# Reading a nanobody interface on CheW

The target is CheW, a chemotaxis coupling protein, here from a Methylobacteriaceae bacterium. The binder is a 125-residue nanobody, numbered sequentially along its chain rather than by an antibody scheme.

Target sequence: MLFLLFRLGDDCYALDCARVVEILPLLAIKKMLQAPPGIAGMLNYHGSLVPIVDLSEVALGRPAEARLSTRIVLARHGEEGREPTLFGMIAENATETLRCEPADFEFREGASNAHPGPLLAGPHGPVQRMDISGLLPASVNAFLSGQPAVR

Starting nanobody: QVQLVETGGGLVQAGGSLRLSCAASGRTFSNSTMAWFRQAPGTEREFVALINRGGRTRYADSVKGRFVISRDNDKNMAYLQMNSLKSEDTAIYYCGANEVPINVTNPNPAFYDYWGQGTQVTVSS

The two are predicted to dock like this:
Amino acid sequence: MLFLLFRLGDDCYALDCARVVEILPLLAIKKMLQAPPGIAGMLNYHGSLVPIVDLSEVALGRPAEARLSTRIVLARHGEEGREPTLFGMIAENATETLRCEPADFEFREGASNAHPGPLLAGPHGPVQRMDISGLLPASVNAFLSGQPAVR
Amino acid sequence: QVQLVETGGGLVQAGGSLRLSCAASGRTFSNSTMAWFRQAPGTEREFVALINRGGRTRYADSVKGRFVISRDNDKNMAYLQMNSLKSEDTAIYYCGANEVPINVTNPNPAFYDYWGQGTQVTVSS
Repeated sequence: MLFLLFRLGDDCYALDCARVVEILPLLAIKKMLQAPPGIAGMLNYHGSLVPIVDLSEVALGRPAEARLSTRIVLARHGEEGREPTLFGMIAENATETLRCEPADFEFREGASNAHPGPLLAGPHGPVQRMDISGLLPASVNAFLSGQPAVR
Repeated sequence: QVQLVETGGGLVQAGGSLRLSCAASGRTFSNSTMAWFRQAPGTEREFVALINRGGRTRYADSVKGRFVISRDNDKNMAYLQMNSLKSEDTAIYYCGANEVPINVTNPNPAFYDYWGQGTQVTVSS
């Protein structure tokens, strides 16, 4: 399986590339005046407005750093049995992929609590496997599911 | 699914100390970022301190050097040691949890899914 590596502060994560539509450079994003915290704004992607989450804002309470290694990761969001919607995530250091098997991620008993859950020894230290649903708080997931504040 | 209960609040003289405790019920405490917020009457809930699942801490500037957050995963407890208390520390203190599997260090209360009922801290002169 192929995984996209990215960072949130000092921690490295692996996202299943099957959930990824495209990886874009950090493009200009149109800000929304009334967006919930963590939503960076909207991106015009092939004529469709796509909501963009700032993963560093969600995880760290600060905007992602605007480096060459910072990318917009387009992915699908939605429940099983429904047509998925497209959204983007600003992710730092999202420039490297890792090919491995899901079983290569290990649950470590008695190891450091700094890295609980399924871990792999990566090229730059421990890497934690993540699902898209595990990246986002409930308020951001609700926004992405199209639940408007006013109808 | 997660319940949080704060204890340890009370009345204390300026310059004194208190230790707040947050007892978490639920199977995922070790995967949570635990945080303390406070709210005085007529104000918004203000970030105080957090400790993420990896043990990394963050403090509001107003409490740095005076407050210490810690956690005990075996007891499902988070603690806030408050030293050198000032009258401006008077507030209701809330324990919050963010149960996503990543290491969160976010001080924004909008990203915390679970909250306790709060415990009153009153600092008298």

The site on CheW brings together strand residues, including D11, Y13 and M130, a helical stretch around V58 and A59, and loops carrying P37, P116 and P137. All structures and binding effects described here are computed, and none has been measured. Each mutant is made from, and compared with, the current lead, which at first is the starting nanobody.

## Positions across the three CDRs

What does I102R do in CDR3? The mutant is predicted to bind far worse. In the current lead, I102 rests against the target's Y13 and M130, whereas with arginine no reliable complex emerges. A likely reason is that a charged group gives up favorable contact with water and gets little back from this largely nonpolar surface.

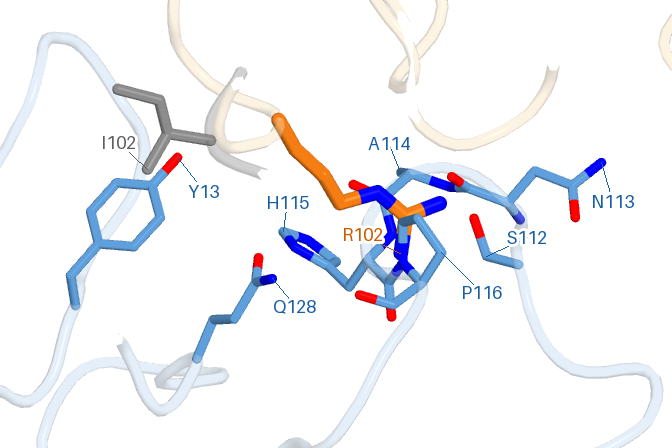
I102R is overlaid on the current lead's pose near target Y13, P116 and Q128, with the old side chain gray, the new one orange and target residues blue. The close-ups each come from a single predicted structure, whose polar contacts are dashed; the text counts only contacts that most of the models share.

How does N31Y in CDR1 fare? Predicted binding is essentially unchanged, so the current lead stays. N31 has no lasting contact with CheW, while the tyrosine reaches target H115 and P116, and the nanobody's V104 settles against target A59. These additions bring no clear gain, perhaps because a ring at the exposed rim of an interface buries little surface.

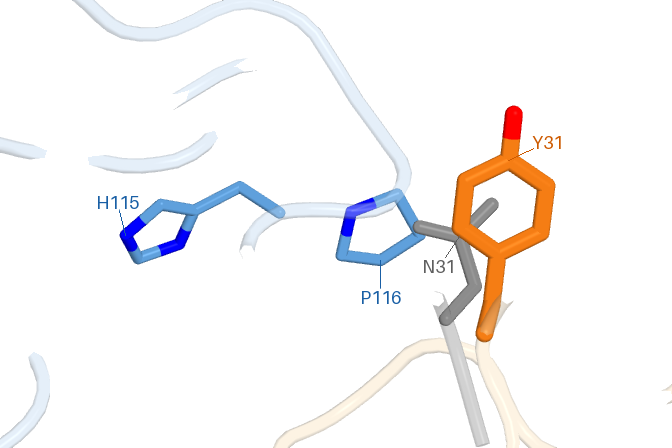
N31Y is shown with target H115 and P116.

What follows from T105I in CDR3? This mutant is predicted to bind worse. Threonine and isoleucine both make a backbone-to-backbone hydrogen bond with target A59, and isoleucine also leans on target L60. The contacts do not explain the loss, but they show that touching more of the target need not improve a design.

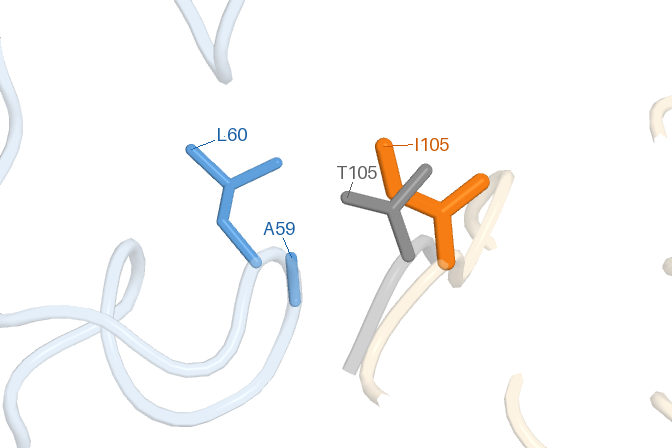
T105I appears beside target A59 and L60.

What happens with R58M/F111K, in CDR2 and CDR3? The pair is predicted to bind far worse, and its placement on CheW is uncertain. In the current lead, R58 donates a hydrogen bond to the backbone of target L60, and F111 nestles among target P37, G38, V58 and P137. Methionine cannot replace that donor, and lysine brings a charge to a nonpolar patch. Either substitution could be responsible, or both.

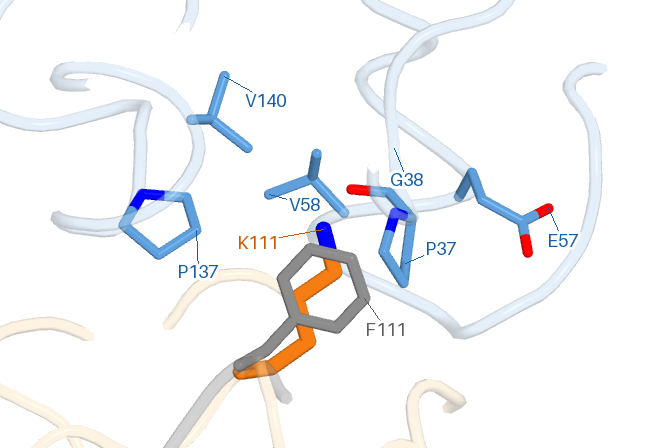
F111K is overlaid on the current lead's pose near target P37, G38, V58 and P137.

## The body of CDR3 and its flanks

How does I102T compare with the current lead? It is predicted to bind worse. Threonine keeps isoleucine's contact with target M130 but loses the one with Y13. The nanobody's N103 also loses its hydrogen bond to target D11, and fresh contacts from N103 to target P116 and from V104 to target A59 do not compensate. A shorter, more polar side chain probably fills the space less well and lets the neighboring loop shift.

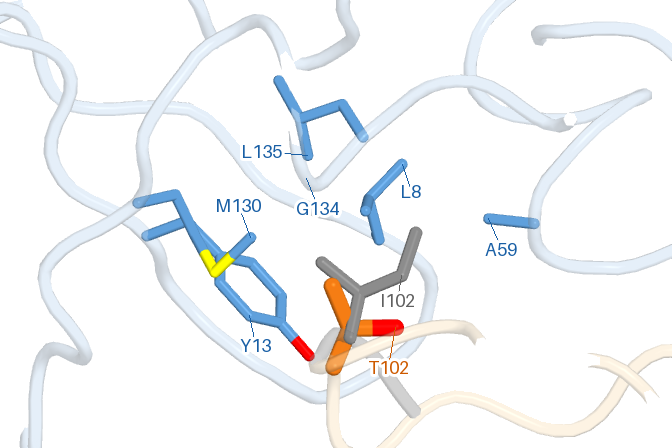
I102T is shown with target residues including Y13, M130 and L135.

What comes of I102N/T105V, both in CDR3? The double mutant is predicted to bind far worse, with no dependable binding geometry. The current lead uses I102 against target Y13 and M130, and the backbone of T105 against target A59. A polar amide at 102 plausibly suits that surface poorly, but position 105 has also proved sensitive, so the loss cannot be assigned to one substitution.

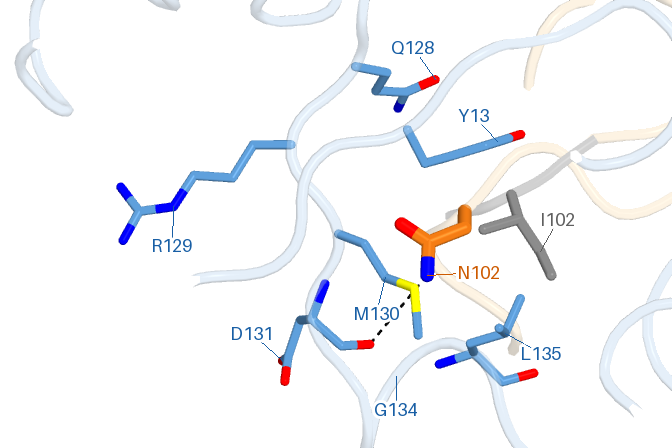
I102N is shown near target Y13, Q128, M130 and L135.

Where does R58F/D113G, in CDR2 and CDR3, leave the design? It is predicted to bind far worse, and the complex cannot be modelled with confidence. Phenylalanine cannot offer the hydrogen bond that the nanobody's R58 gives the backbone of target L60. The nanobody's D113 only grazes target A138, though glycine there might loosen CDR3. Both mutants that replace R58 fare badly, but each carries a second substitution, so the arginine's importance remains unproven.

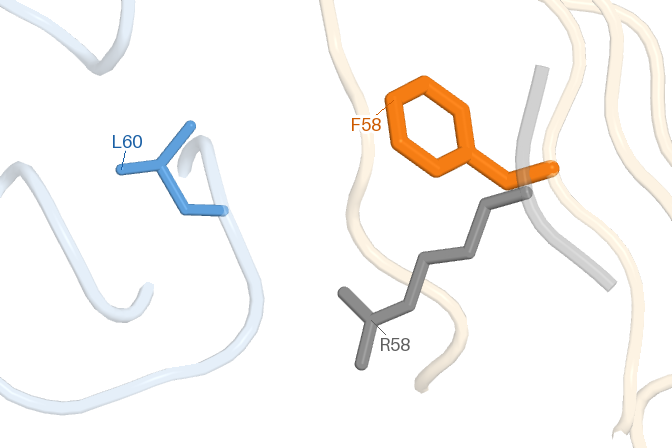
R58F appears next to target L60.

What is the effect of F111Y in CDR3? The tyrosine mutant is predicted to bind worse. Its ring keeps phenylalanine's contacts with target P37, G38, V58 and P137, and its hydroxyl adds a hydrogen bond to the G38 backbone. One possible explanation is that the bond does not repay the cost of pulling the hydroxyl out of water. The patch seems to prefer a purely nonpolar ring.

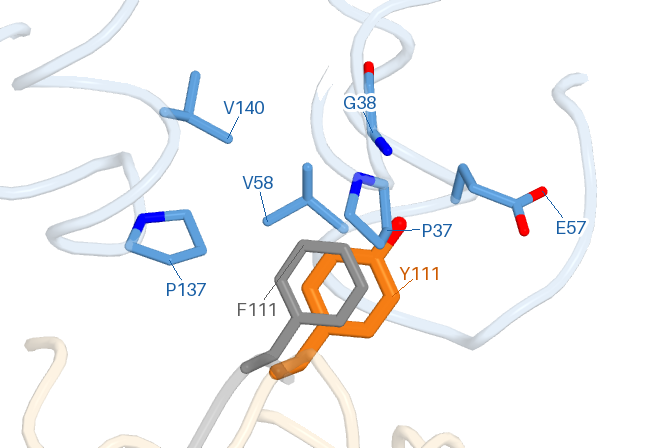
F111Y is shown among target P37, G38, V58 and P137.

What does I102G do? Again, the mutant is predicted to bind worse. Where isoleucine meets target Y13 and M130, glycine only brushes M130. Removing the side chain presumably leaves a gap and makes the loop more flexible. The loss is smaller than with arginine, which suggests that a misplaced charge costs more here than empty space.

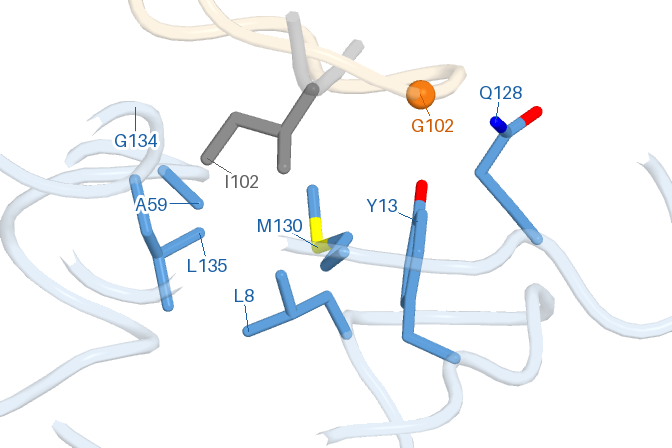
I102G is shown with target residues including L8, Y13 and M130.

How does the CDR3 pair V104A/N106V fare? This mutant is predicted to bind far worse, and no trustworthy complex is found. In the current lead, V104 lies only lightly against target V58 and A59. N106 is much more involved: it hydrogen-bonds to the backbone of target E57 and V58, pairs its own backbone with A59, and touches L60. Valine has no side-chain group for hydrogen bonding, making N106V the likelier cause, although the pair does not isolate it.

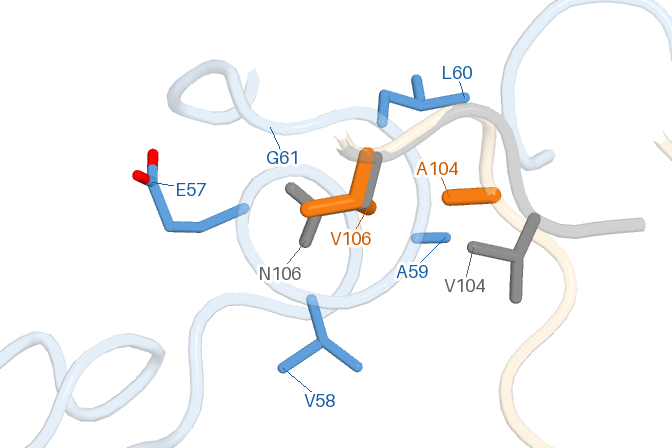
V104A/N106V is overlaid on the current lead's pose beside target E57 through G61.

And what of I102H? With histidine, the nanobody is predicted to bind worse. The ring keeps isoleucine's contact with target M130 and reaches L135, but loses Y13. Elsewhere, the nanobody's V104 gains target A59 and F111 gains target E57, while N103 loses its hydrogen bond to target D11 and N106 its backbone pairing with A59. A polar ring may sit awkwardly in these nonpolar surroundings and disturb the loop around it.

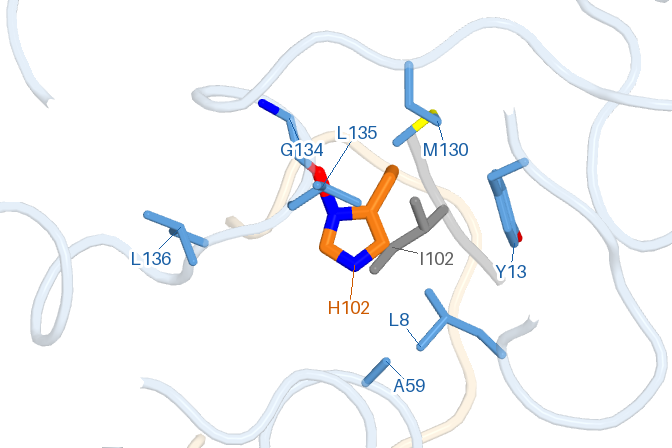
I102H is shown near target Y13, M130 and L135.

What happens with D113L, near the end of CDR3? It is predicted to bind worse, and its position on the target is left in doubt. The nanobody's D113 makes only a glancing contact with target A138, too little to account for the result. The aspartate may help shape CDR3 or keep this edge compatible with water, roles that leucine would fill poorly.

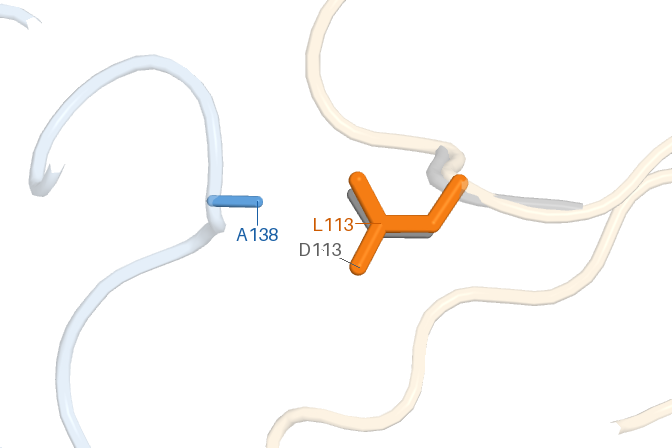
D113L is overlaid on the current lead's pose next to target A138.

## CDR2 and CDR3 along the strands and helix

What does G54R/I102F, in CDR2 and CDR3, do? The pair is predicted to bind better and becomes the current lead. G54 only skims target N113 and A114, whereas R54 forms a salt bridge with target D11 and lies against A114. F102 retains isoleucine's contacts with target Y13 and M130 and extends to F6, L8, L55, A59 and L135. Its large nonpolar ring appears to fill a hydrophobic pocket that isoleucine only partly occupies.

Nearby, the nanobody's V100 gains contact with target L136, and P101 with target L135. The nanobody's R56 gives up its salt bridge to D11, and R58 its hydrogen bond to the target L60 backbone. The new salt bridge therefore replaces an old one, which makes the pocket an attractive explanation, but neither substitution is tested alone and the credit belongs to the pair.

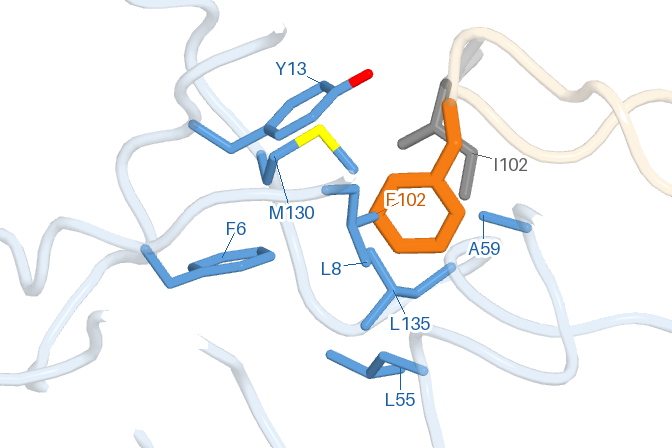
I102F is shown among target F6, L8, Y13, L55, A59, M130 and L135.

How does N106F fare on this background? It is predicted to bind far worse, leaving no reliable picture of the complex. In the current lead, N106 hydrogen-bonds to the backbone of target E57, V58 and A59 and sits against L60 and G61. The end of a helix exposes carbonyl groups that a small amide can cap. Phenylalanine cannot donate such bonds and is probably too bulky as well.

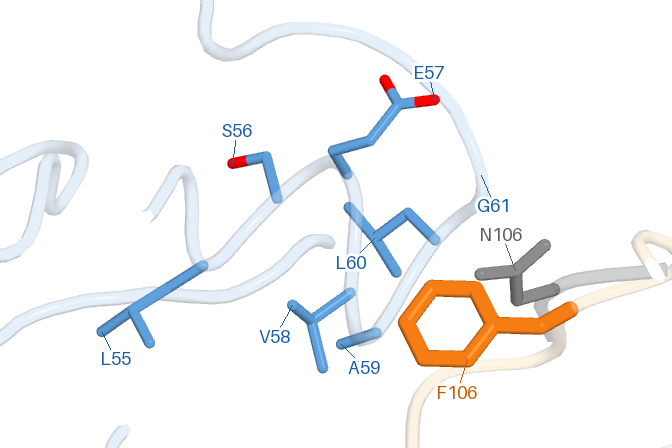
N106F is overlaid on the current lead's pose near target L55 through G61.

What about N106H? This mutant too is predicted to bind far worse, again without a credible arrangement on CheW. Histidine can form hydrogen bonds, but its ring is larger than asparagine's amide and presents its donors differently. The backbone of target E57 and V58 seems to require a particular size and geometry, so polarity alone is not enough.

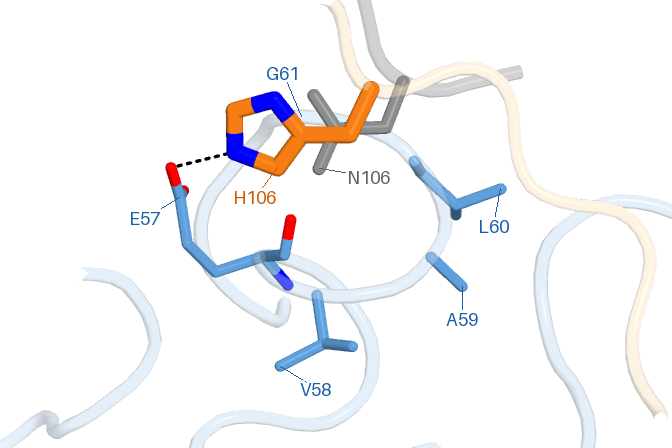
N106H appears beside target E57, V58, A59, L60 and G61.

What is the effect of T105M? The mutant is predicted to bind about as well as the current lead, and the substitution is not kept. Methionine preserves threonine's backbone hydrogen bond with target A59, and the nanobody's R56 regains its salt bridge to target D11. Position 105 appears to contact CheW mainly through its backbone. The contacts do not say why methionine is tolerated when isoleucine, tried on the earlier background, is not.

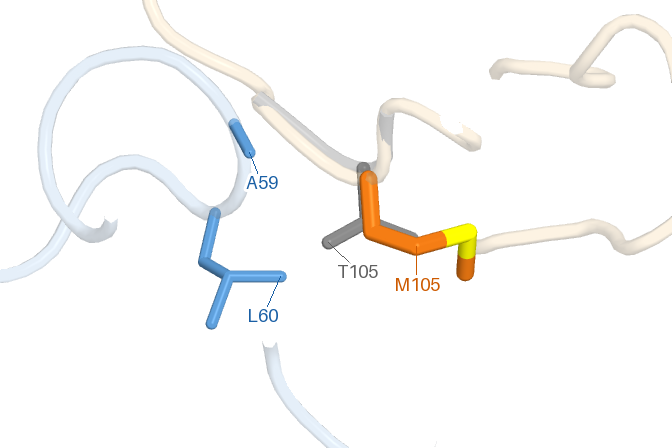
T105M is shown with target A59 and L60.

## The N-terminal side of CDR3

What does V100I do? It is predicted to bind better, and this mutant takes over as the current lead. Valine touches target L136 and P137, and isoleucine keeps both while reaching L135. The extra carbon probably fills a little more space along this hydrophobic loop while preserving valine's branched shape near the backbone.

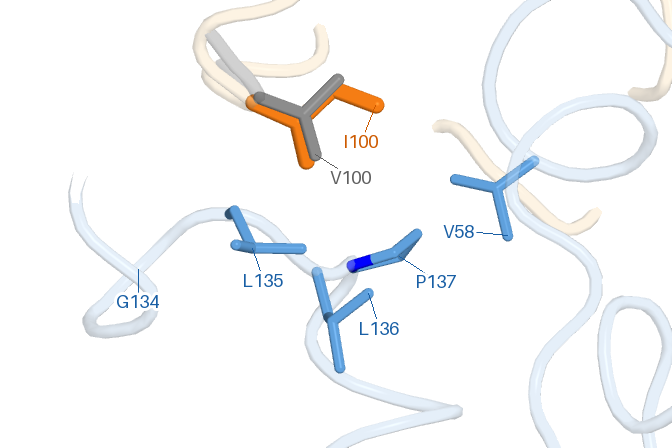
V100I is shown near target V58, L135, L136 and P137.

How does N98M fare? The methionine mutant is predicted to bind better and is adopted as the current lead. N98 makes no persistent contact with CheW, and M98 only just reaches target V58. Meanwhile, the nanobody's V104 comes to rest on target A59, and its D113 on target P137. So light a direct contact hardly explains the gain, and methionine may instead help CDR3 settle against the target.

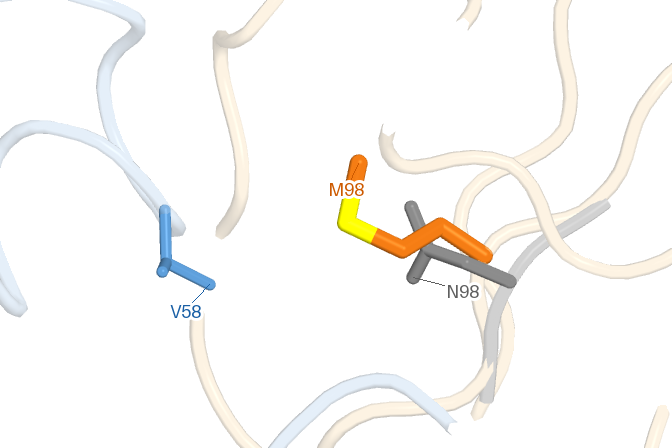
N98M appears next to target V58.

## The whole interface

The best design overall carries G54R/N98M/V100I/I102F. It is predicted to bind far better than the starting nanobody, and its interface is modelled with confidence.

Final nanobody: QVQLVETGGGLVQAGGSLRLSCAASGRTFSNSTMAWFRQAPGTEREFVALINRRGRTRYADSVKGRFVISRDNDKNMAYLQMNSLKSEDTAIYYCGAMEIPFNVTNPNPAFYDYWGQGTQVTVSS

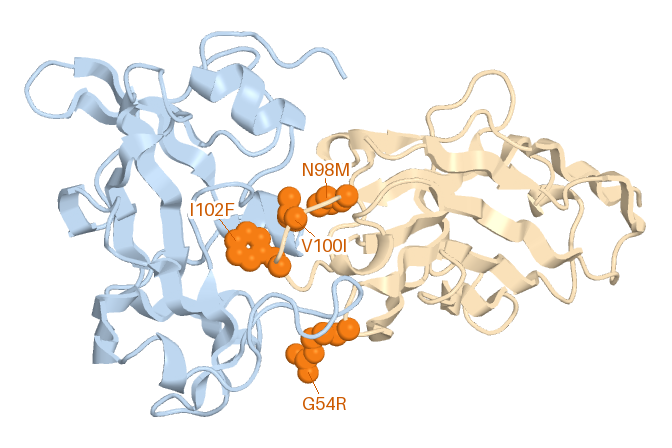
The final complex shows CheW in pale blue and the nanobody in pale orange, with side chains that differ from the start as orange spheres.

The predictions favor a binder whose CDR3 combines nonpolar packing with precise hydrogen bonds. Nanobody position 102 suits a large hydrophobic side chain in the pocket lined by target F6, L8, Y13, L55, A59, M130 and L135, with phenylalanine favored in the company of R54. Isoleucine at 100 and proline at 101 extend that packing across target M130 and L135 to P137. Phenylalanine at 111 covers the patch around target P37, V58 and P137, and methionine is preferred to asparagine at 98, possibly for an indirect reason.

Among polar contacts, the predictions favor asparagine at nanobody position 106 and an undisturbed backbone at 105, both addressing the target backbone from E57 to A59. In the final model, the nanobody's R54 and N103 engage target D11, and its D113 hydrogen-bonds to the backbone of target A138.

The computed results argue against charged, polar or very small residues at nanobody position 102, rings at 106, an added hydroxyl at 111, isoleucine at 105 and leucine at 113. Extra contact at the rim, as from tyrosine at 31, brings no predicted benefit. This target appears to reward filling its hydrophobic surfaces while leaving the hydrogen bonds at the end of its helix intact.